# Design review: a minibinder against a Bacillota PLP-dependent aminotransferase family protein

The binder covers a broad surface of its target, a PLP-dependent aminotransferase family protein from Bacillota. That surface includes a C-terminal helix lined with methionines, leucines and charged residues, the tail beyond it, and several loops bearing prolines, aromatic rings and acidic groups.

Target sequence: MKKYYLIYQQIRSKILSGEYRSGQKLPSKRVLADMNGCSLITVQRAYAMLEDEGYLFTHERRGYFVAPIEASGLRSEENRTHRYLPEPTCSQRQDFEYSVWFQTARKVLSEKRELLLEKAPNKGCAVLRNAIADYLYRYRGMFAQPEDIIIGSGAEQLYQSVVQILGRERIYGIEDPCYEQICRVYQSEGAELCYLKMGTDGIETVELQKHFGVLHVTPFHSYPSGVTTSIAKRYEYLKWAQQNDSYIVEDDFDSEFFIPMHPIESLYALSGDQRVIYINTFSKSISPSMRIGYMILPQSLRKTYEQALGEFSCSVPVMDQYILAEFLANGSFERHLNRMRKKLKNMQKTLDNKQMLW

Starting binder sequence: GKRKKIAKKLKKLFKKVLKRFKEISKRNPDSGKILEKRLKRKFRRLYDLIKNGSPDNREEIREAVYDLLHFLFRNFGSFDLPERLVDALR

Computed backbone of the complex, before any changes:
Amino acid sequence: MKKYYLIYQQIRSKILSGEYRSGQKLPSKRVLADMNGCSLITVQRAYAMLEDEGYLFTHERRGYFVAPIEASGLRSEENRTHRYLPEPTCSQRQDFEYSVWFQTARKVLSEKRELLLEKAPNKGCAVLRNAIADYLYRYRGMFAQPEDIIIGSGAEQLYQSVVQILGRERIYGIEDPCYEQICRVYQSEGAELCYLKMGTDGIETVELQKHFGVLHVTPFHSYPSGVTTSIAKRYEYLKWAQQNDSYIVEDDFDSEFFIPMHPIESLYALSGDQRVIYINTFSKSISPSMRIGYMILPQSLRKTYEQALGEFSCSVPVMDQYILAEFLANGSFERHLNRMRKKLKNMQKTLDNKQMLW
Amino acid sequence: GKRKKIAKKLKKLFKKVLKRFKEISKRNPDSGKILEKRLKRKFRRLYDLIKNGSPDNREEIREAVYDLLHFLFRNFGSFDLPERLVDALR
């Protein structure tokens, strides 16, 4: 421990205990250096640190004084310590290019500066919503206005928002089998569920005759069933929504790494911006620790959203939003996806080229 | 022969994958049961094709391997198990 820090700690402790009182003059730098058998520079450093932290102030040419601090409630020295929670060990390596992410983060921190301290807009930062809209257009063939994109802190928070927007009077139709977290979140929000039997092409047609007003589906690689719906089944869902004055939540959480020959259009794209809420996240495509997702609202729900949620701040930190926006905008996300797809393809090609069992 | 050695390696890998899969599925046991059945089917299909197949089954083997590689990557979020599968097939 360096000597300037020991001096700093001693003085700080005396101020906090009340041994040094508010307004009390402290020894000159030279006197304190002599008292501690150290250089003037060592004391200057300790005093500067105390002043920077607000424990001292200076009068010109008059010296250092203890800052006016209300002592009540500053701390209790009753022999109380807290037990720190154990830090997790890093147990599993993720296949993600952390160097590119950290380079992107460093660039954002240096360039955006004070903007990173601004409060996030209700729907999220414009830079991220624009970057998502551009990505969706270029790589998914989806037209979404940034105005209709809402940033949230992962899929679970977005499911909560769905209930807050659509209400609890509607019954929520869920795939059977389904991802348990969908059911858990909707139930914790007070929604009533209706389970809809999955066939080989999606929810069986007869199940759509049940009484419910929201259909939550994962049309592409549903979990845990693995079912992907045909274009015909997707039109069946859209027809159901229109005929019943009802809504669809399209949960598209696991589509970015797929290497399709002919991708099927999303329900949102087929709907013409009507009756479909589209949800996606970056948890699968980047990392589960990336607690950023988005939803795209249909035009018919803009006013309802603003009435229900329009007065709240976005739950995703501004810094994270700017870093992700840069990662999308500079092409790093697309290169990441292509690298993963290529790796899977190369594994298959290696086996194909071996001539291998005969 | 070579196919018999590969089939044995696949059986060992399946046991390791199943153990890992049960650990990550504790939070979602109902989904875990369904995914475990799909995992068993995919491994059994590949195992049977390698052990009992002929050169006429080359495309079926490619499809089974790709299907299993994709399933492992999607459910574990890394290339660790996919790479072990490729190594077992060498």

All structures and effects on binding here are computed predictions, not measurements.

The binder has 90 residues, so every higher number below belongs to the target. Binder helix 2 lies against Pro177, Glu180, Tyr223 and Pro224, while helices 3 and 4 cover the target helix around Met347 and Leu351. Each mutant is made from the incumbent, the best design so far, and compared with it.

## 1. N28S

When N28S is introduced into the starting design, predicted binding is essentially unchanged. In a binder loop, Asn28 rests against target Glu180 and hydrogen-bonds to Arg184, whereas the shorter serine hardly reaches either. These contacts appear dispensable, and the starting design remains the incumbent.

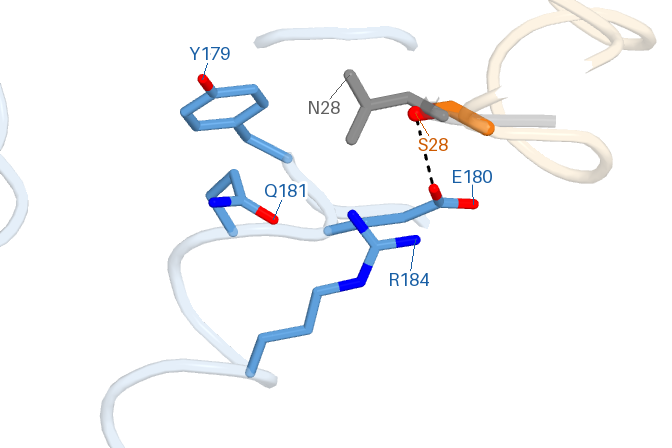
N28S, with the old side chain in gray, the new one in orange, and target Tyr179, Glu180, Gln181 and Arg184 in blue. The close-ups each come from a single predicted structure, whose polar contacts are dashed; the discussion ignores those that don't recur across predictions.

## 2. G77F

The G77F mutant's predicted binding far outperforms the incumbent's. Loop residue Gly77 has no lasting contact with the target, but phenylalanine settles against Phe257 and Lys284. Nearby, binder Phe73 gains Met340 and Arg74 gains Phe258, although Ile50 loses Leu357. The ring probably covers nonpolar surface that glycine leaves bare. G77F is carried forward.

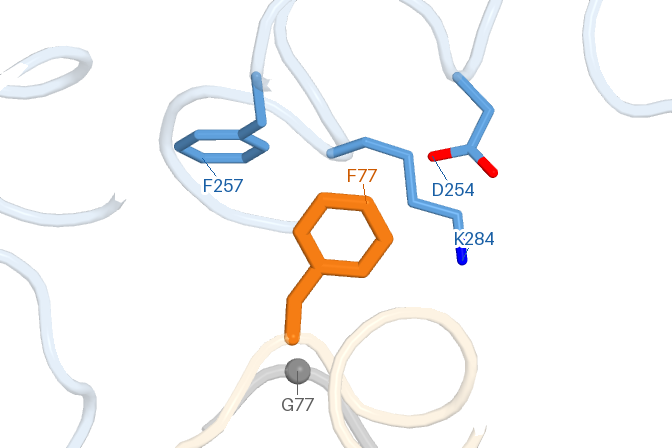
G77F beside target Asp254, Phe257 and Lys284.

## 3. S31N

In the S31N mutant, the modelled bond with the target is weaker than in the incumbent. Ser31, on helix 2, hydrogen-bonds to Glu180 through both side chain and backbone. Asparagine keeps the side-chain bond and reaches the Cys178 backbone, but gives up the backbone bond and the contact with Tyr223. Binder Arg27 and Asn28 also lose hydrogen bonds to Arg184, as does Asp30 to Glu180, suggesting that the larger residue displaces the whole segment. Ser31 stays.

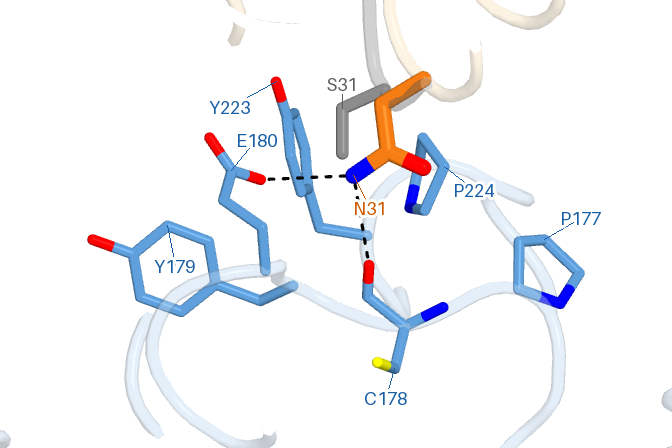
S31N among target Cys178, Glu180, Tyr223 and Pro224.

## 4. K2R/S54T/L89F

With K2R/S54T/L89F present, the binder's hold is expected to tighten. On helix 1, Arg2 hydrogen-bonds to the backbone of Lys354 and Met356, where lysine reaches that of Gln355. Loop residue Thr54 only grazes Trp358, as serine does, and Phe89 on helix 4 keeps leucine's contact with Leu351. Binder Tyr66 also gains a hydrogen bond to Asp352, and Leu69 adds Leu344 and Leu351. Better anchoring of the tail or fuller packing could be responsible, but no replacement is tested alone. All three are carried forward.

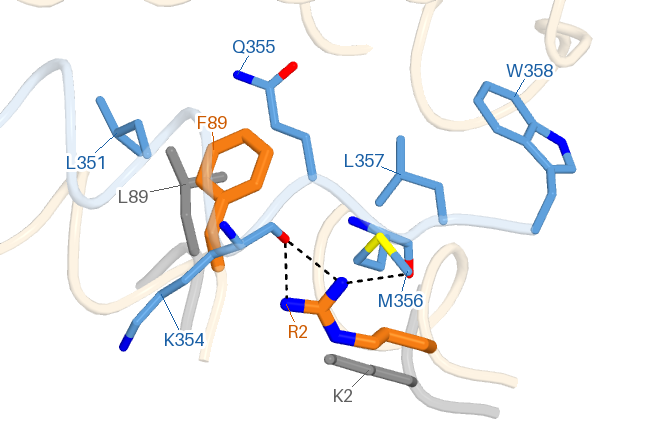
K2R and L89F with target Leu351 and the stretch from Lys354 to Trp358.

## 5. R62W/L69Y/V86I

Against the target, R62W/L69Y/V86I is predicted to perform far worse than the incumbent. On helix 3, Trp62 trades a salt bridge with Asp352 for contact with Gln348 and Leu351, and Tyr69 loses Leu351. On helix 4, Ile86 keeps Met347 but loses Thr350 and Leu351. Binder Tyr66 also loses its hydrogen bond to Asp352. Extra bulk may spoil a close fit, though its cost cannot be separated from that of the lost charge pair. The incumbent stands.

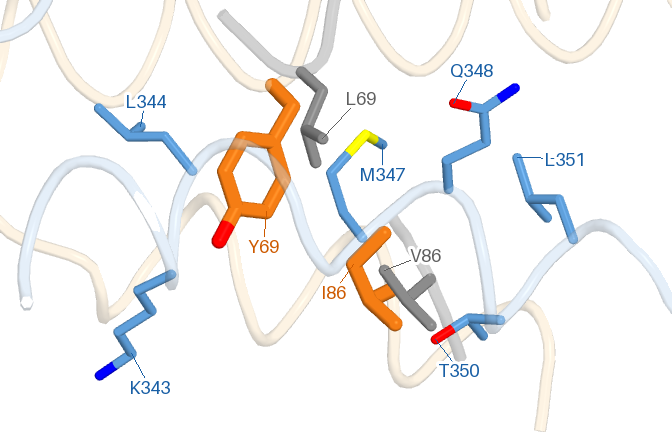
L69Y and V86I facing target Leu344, Met347, Thr350 and Leu351.

## 6. I34R/L35Y/L69M

For I34R/L35Y/L69M, the predicted call is sharply reduced binding. In the incumbent, Ile34 and Leu35 of helix 2 together cover Pro177, Tyr223 and Pro224, while Leu69 meets Leu344, Met347 and Leu351. The mutant cannot be placed reliably on the target, so its contacts offer no explanation. A charge or a bulky phenol plausibly suits the proline-rich patch poorly, but Met69 may also contribute. None is kept.

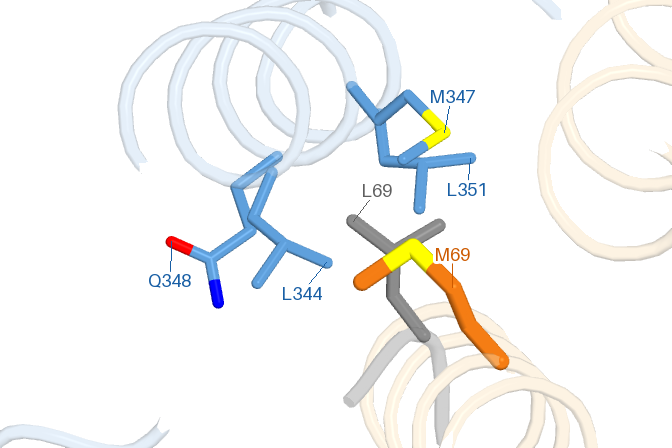
L69M with target Leu344, Met347, Gln348 and Leu351.

## 7. D30R/H70W

Introducing D30R/H70W leaves computed binding about where it is. On helix 2, Arg30 removes a negative charge near Glu180, forms a salt bridge with Asp176 and touches Pro177. On helix 3, Trp70 reaches Met261 but forfeits histidine's hydrogen bond to Gln348, and neighboring Leu69 loses Leu344. Gains and losses may cancel, or each may matter little. Neither replacement is adopted.

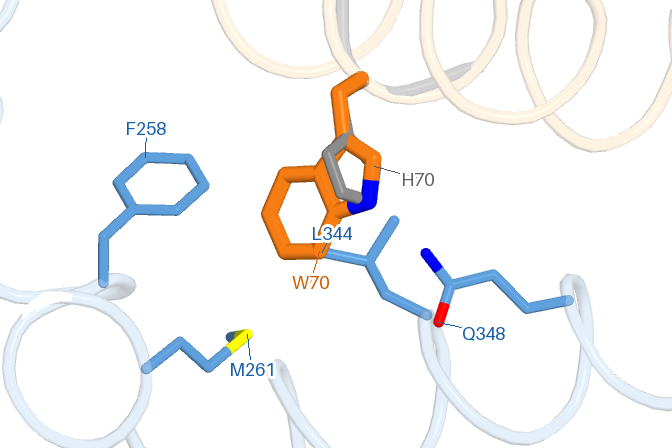
H70W near target Phe258, Met261, Leu344 and Gln348.

## 8. D30K

The D30K mutant's predicted binding parallels the incumbent's. Lysine preserves the backbone hydrogen bond to Glu180 and removes the pairing of like charges there. Farther away, binder Phe77 picks up Ser285 and Ser78 hydrogen-bonds to Asp95. The repulsion at Asp30 seems to cost little, perhaps because water screens it. The incumbent is unchanged.

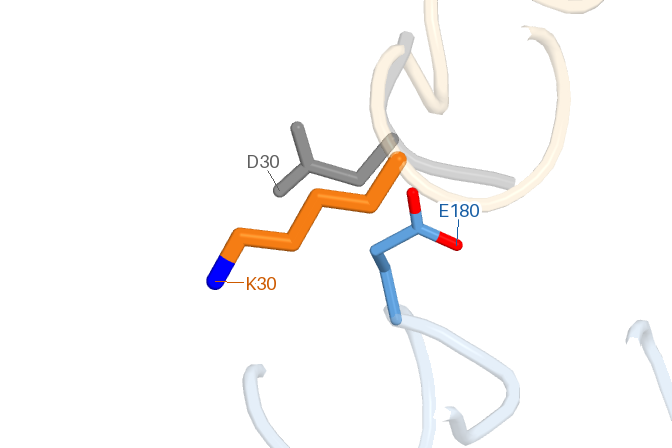
D30K next to target Glu180.

## 9. F77I/P82L/V86E

In the F77I/P82L/V86E mutant, the computed bond with the target is much weaker. Ile77 still touches Lys284, and Leu82 on helix 4 still touches Met347. Glu86 hydrogen-bonds to Thr350 but abandons valine's packing against Met347 and Leu351. A carboxylate on this nonpolar surface is a likely liability, although losing the ring at 77 or the proline at 82 could matter too. All three are dropped.

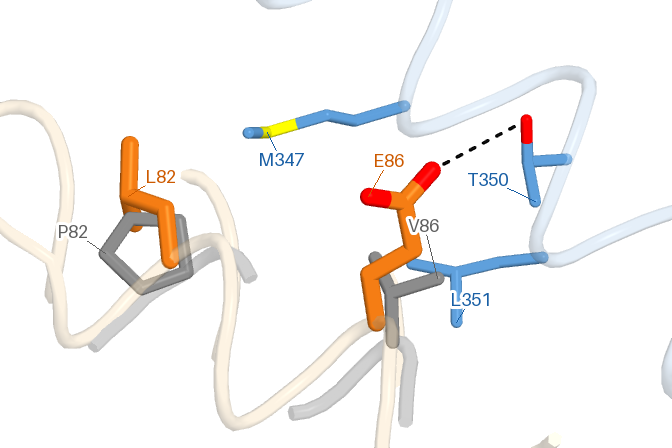
V86E and P82L against target Met347, Thr350 and Leu351.

## 10. L35Y/P55V/R58E

With L35Y/P55V/R58E present, the binder's hold is expected to loosen greatly. In the incumbent, Leu35 lies on Tyr223 and Pro224, while loop residue Pro55 and Arg58 of helix 3 meet Trp358. The mutant's placement is too uncertain to read new contacts. L35Y also appears in mutant 6, which casts suspicion on it without isolating it. The incumbent stays.

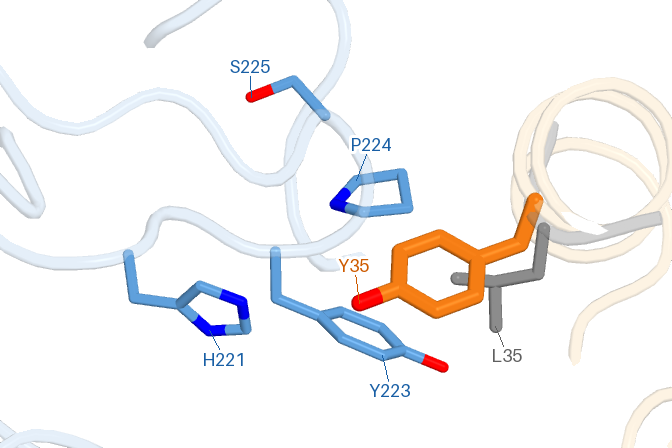
L35Y, with the mutant laid onto the earlier design's pose, near target His221, Tyr223, Pro224 and Ser225.

## 11. D30K/R90D

Against the target, D30K/R90D is predicted to perform better than the incumbent. At the binder's C-terminus, Arg90 sits close to the likewise positive Lys354, and aspartate turns that encounter into a salt bridge. Binder Val86 gains a backbone hydrogen bond to the same lysine, and Phe89 now leans on it. Lys30 keeps the backbone bond to Glu180. Since D30K alone is neutral in the same background, R90D probably supplies the gain. Both are carried forward.

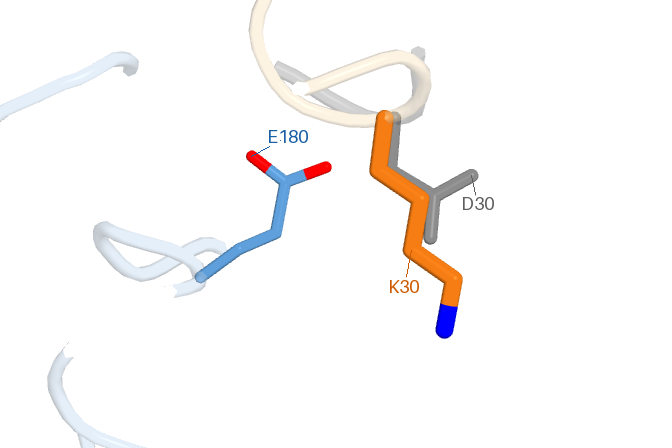
D30K alongside target Glu180.

## 12. R74K

For R74K, the predicted call is reduced binding. Arg74, on helix 3, engages His221 and holds Asp254 through a salt bridge and a hydrogen bond to its backbone. Lysine retains His221 and touches Phe258, but lets go of Asp254. Positive charge alone seems insufficient here, probably because the site needs the reach and spread of donors that a guanidinium offers. Arg74 is retained.

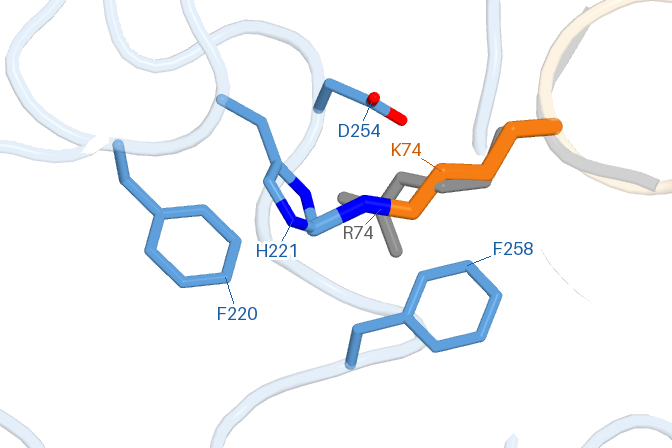
R74K among target Phe220, His221, Asp254 and Phe258.

## 13. S31N/N75Y

When S31N/N75Y is introduced, modelled binding is weakened. On helix 3, Asn75 only skims Tyr223, whereas tyrosine rests against it and hydrogen-bonds to His221. Asn31 again trades its backbone bond with Glu180 for a bond to the Cys178 backbone. Binder Asn28 and Lys30 lose their hydrogen bonds to Arg184 and Glu180, respectively, although Lys30 finds Asp176. The resemblance to mutant 3 points to S31N, leaving the effect of N75Y alone unknown. Neither is kept.

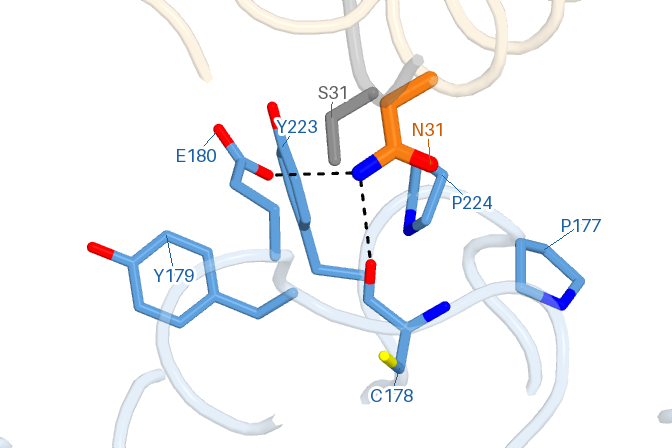
S31N with target Pro177, Cys178, Glu180, Tyr223 and Pro224.

## 14. R38Q

The R38Q mutant's predicted binding matches the incumbent's. Arg38, on helix 2, hydrogen-bonds to the backbone of Pro224 and Ser225, and glutamine keeps only the Pro224 bond. Elsewhere, binder Ile6 and Ile50 pick up Trp358. A neutral donor appears adequate at this position but offers no advantage, so Arg38 stays.

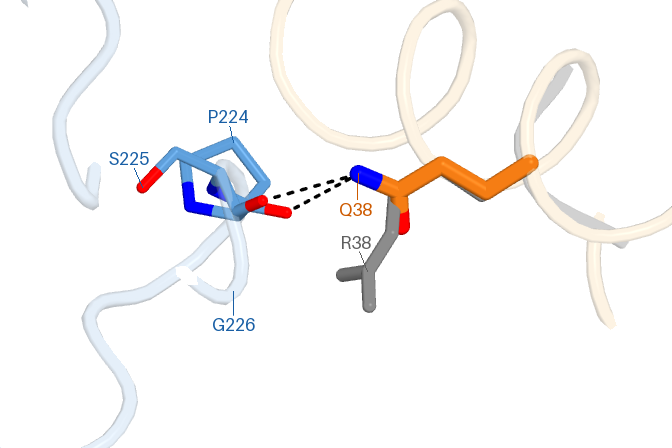
R38Q beside target Pro224, Ser225 and Gly226.

## 15. Y66K

In the Y66K mutant, the computed bond is about as strong as in the incumbent. Tyr66, on helix 3, lies against Gln348 and Asp352 and hydrogen-bonds to the latter. Lysine keeps only Gln348. Binder Leu69 gains Gln348, while Val86 loses Thr350. The tyrosine's hydrogen bond seems dispensable, perhaps because Arg62 already pairs with Asp352. Tyr66 is retained.

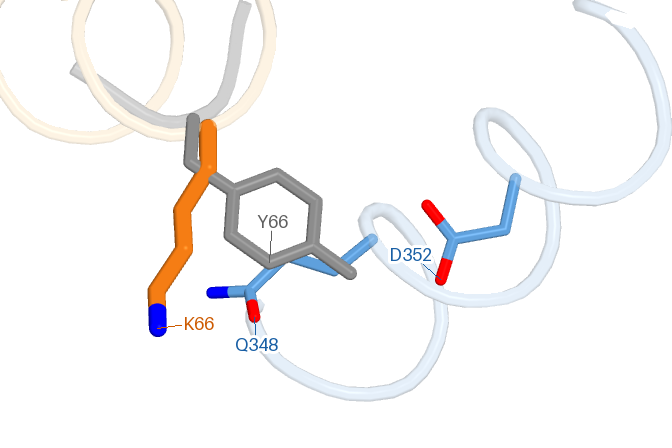
Y66K facing target Gln348 and Asp352.

## The final design

The best design overall is mutant 11, which carries K2R/D30K/S54T/G77F/L89F/R90D. It is predicted to bind far better than the starting design, and its interface is modelled with confidence.

Final binder sequence: GRRKKIAKKLKKLFKKVLKRFKEISKRNPKSGKILEKRLKRKFRRLYDLIKNGTPDNREEIREAVYDLLHFLFRNFFSFDLPERLVDAFD

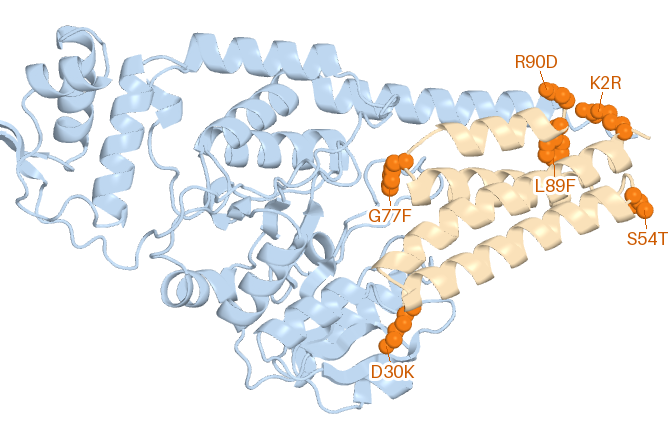
The final complex, with the target in pale blue, the binder in pale orange, and side chains that differ from the start as orange spheres.

## What this target wants

The predictions favor a closely fitted nonpolar face against target Met340, Leu344, Met347 and Leu351, supplied chiefly by binder Leu69, Phe73, Phe79, Val86 and Phe89. Phenylalanine at 77, against Phe257 and Lys284, gives the clearest single gain. Around that core, they favor arginine at 74 for Asp254, a small serine at 31 for Glu180, and an acidic residue at 90 for Lys354. Arg2, Thr54 and Phe89 are supported only as a group. Binder positions 28, 30, 38 and 66 tolerate the polar replacements tried.

The predictions disfavor asparagine at 31 and lysine at 74. Evidence from combined replacements is less specific, but argues for keeping aliphatic residues at 34 and 35, preserving the Arg62 salt bridge, and avoiding extra bulk at 69 and extra bulk or negative charge at 86.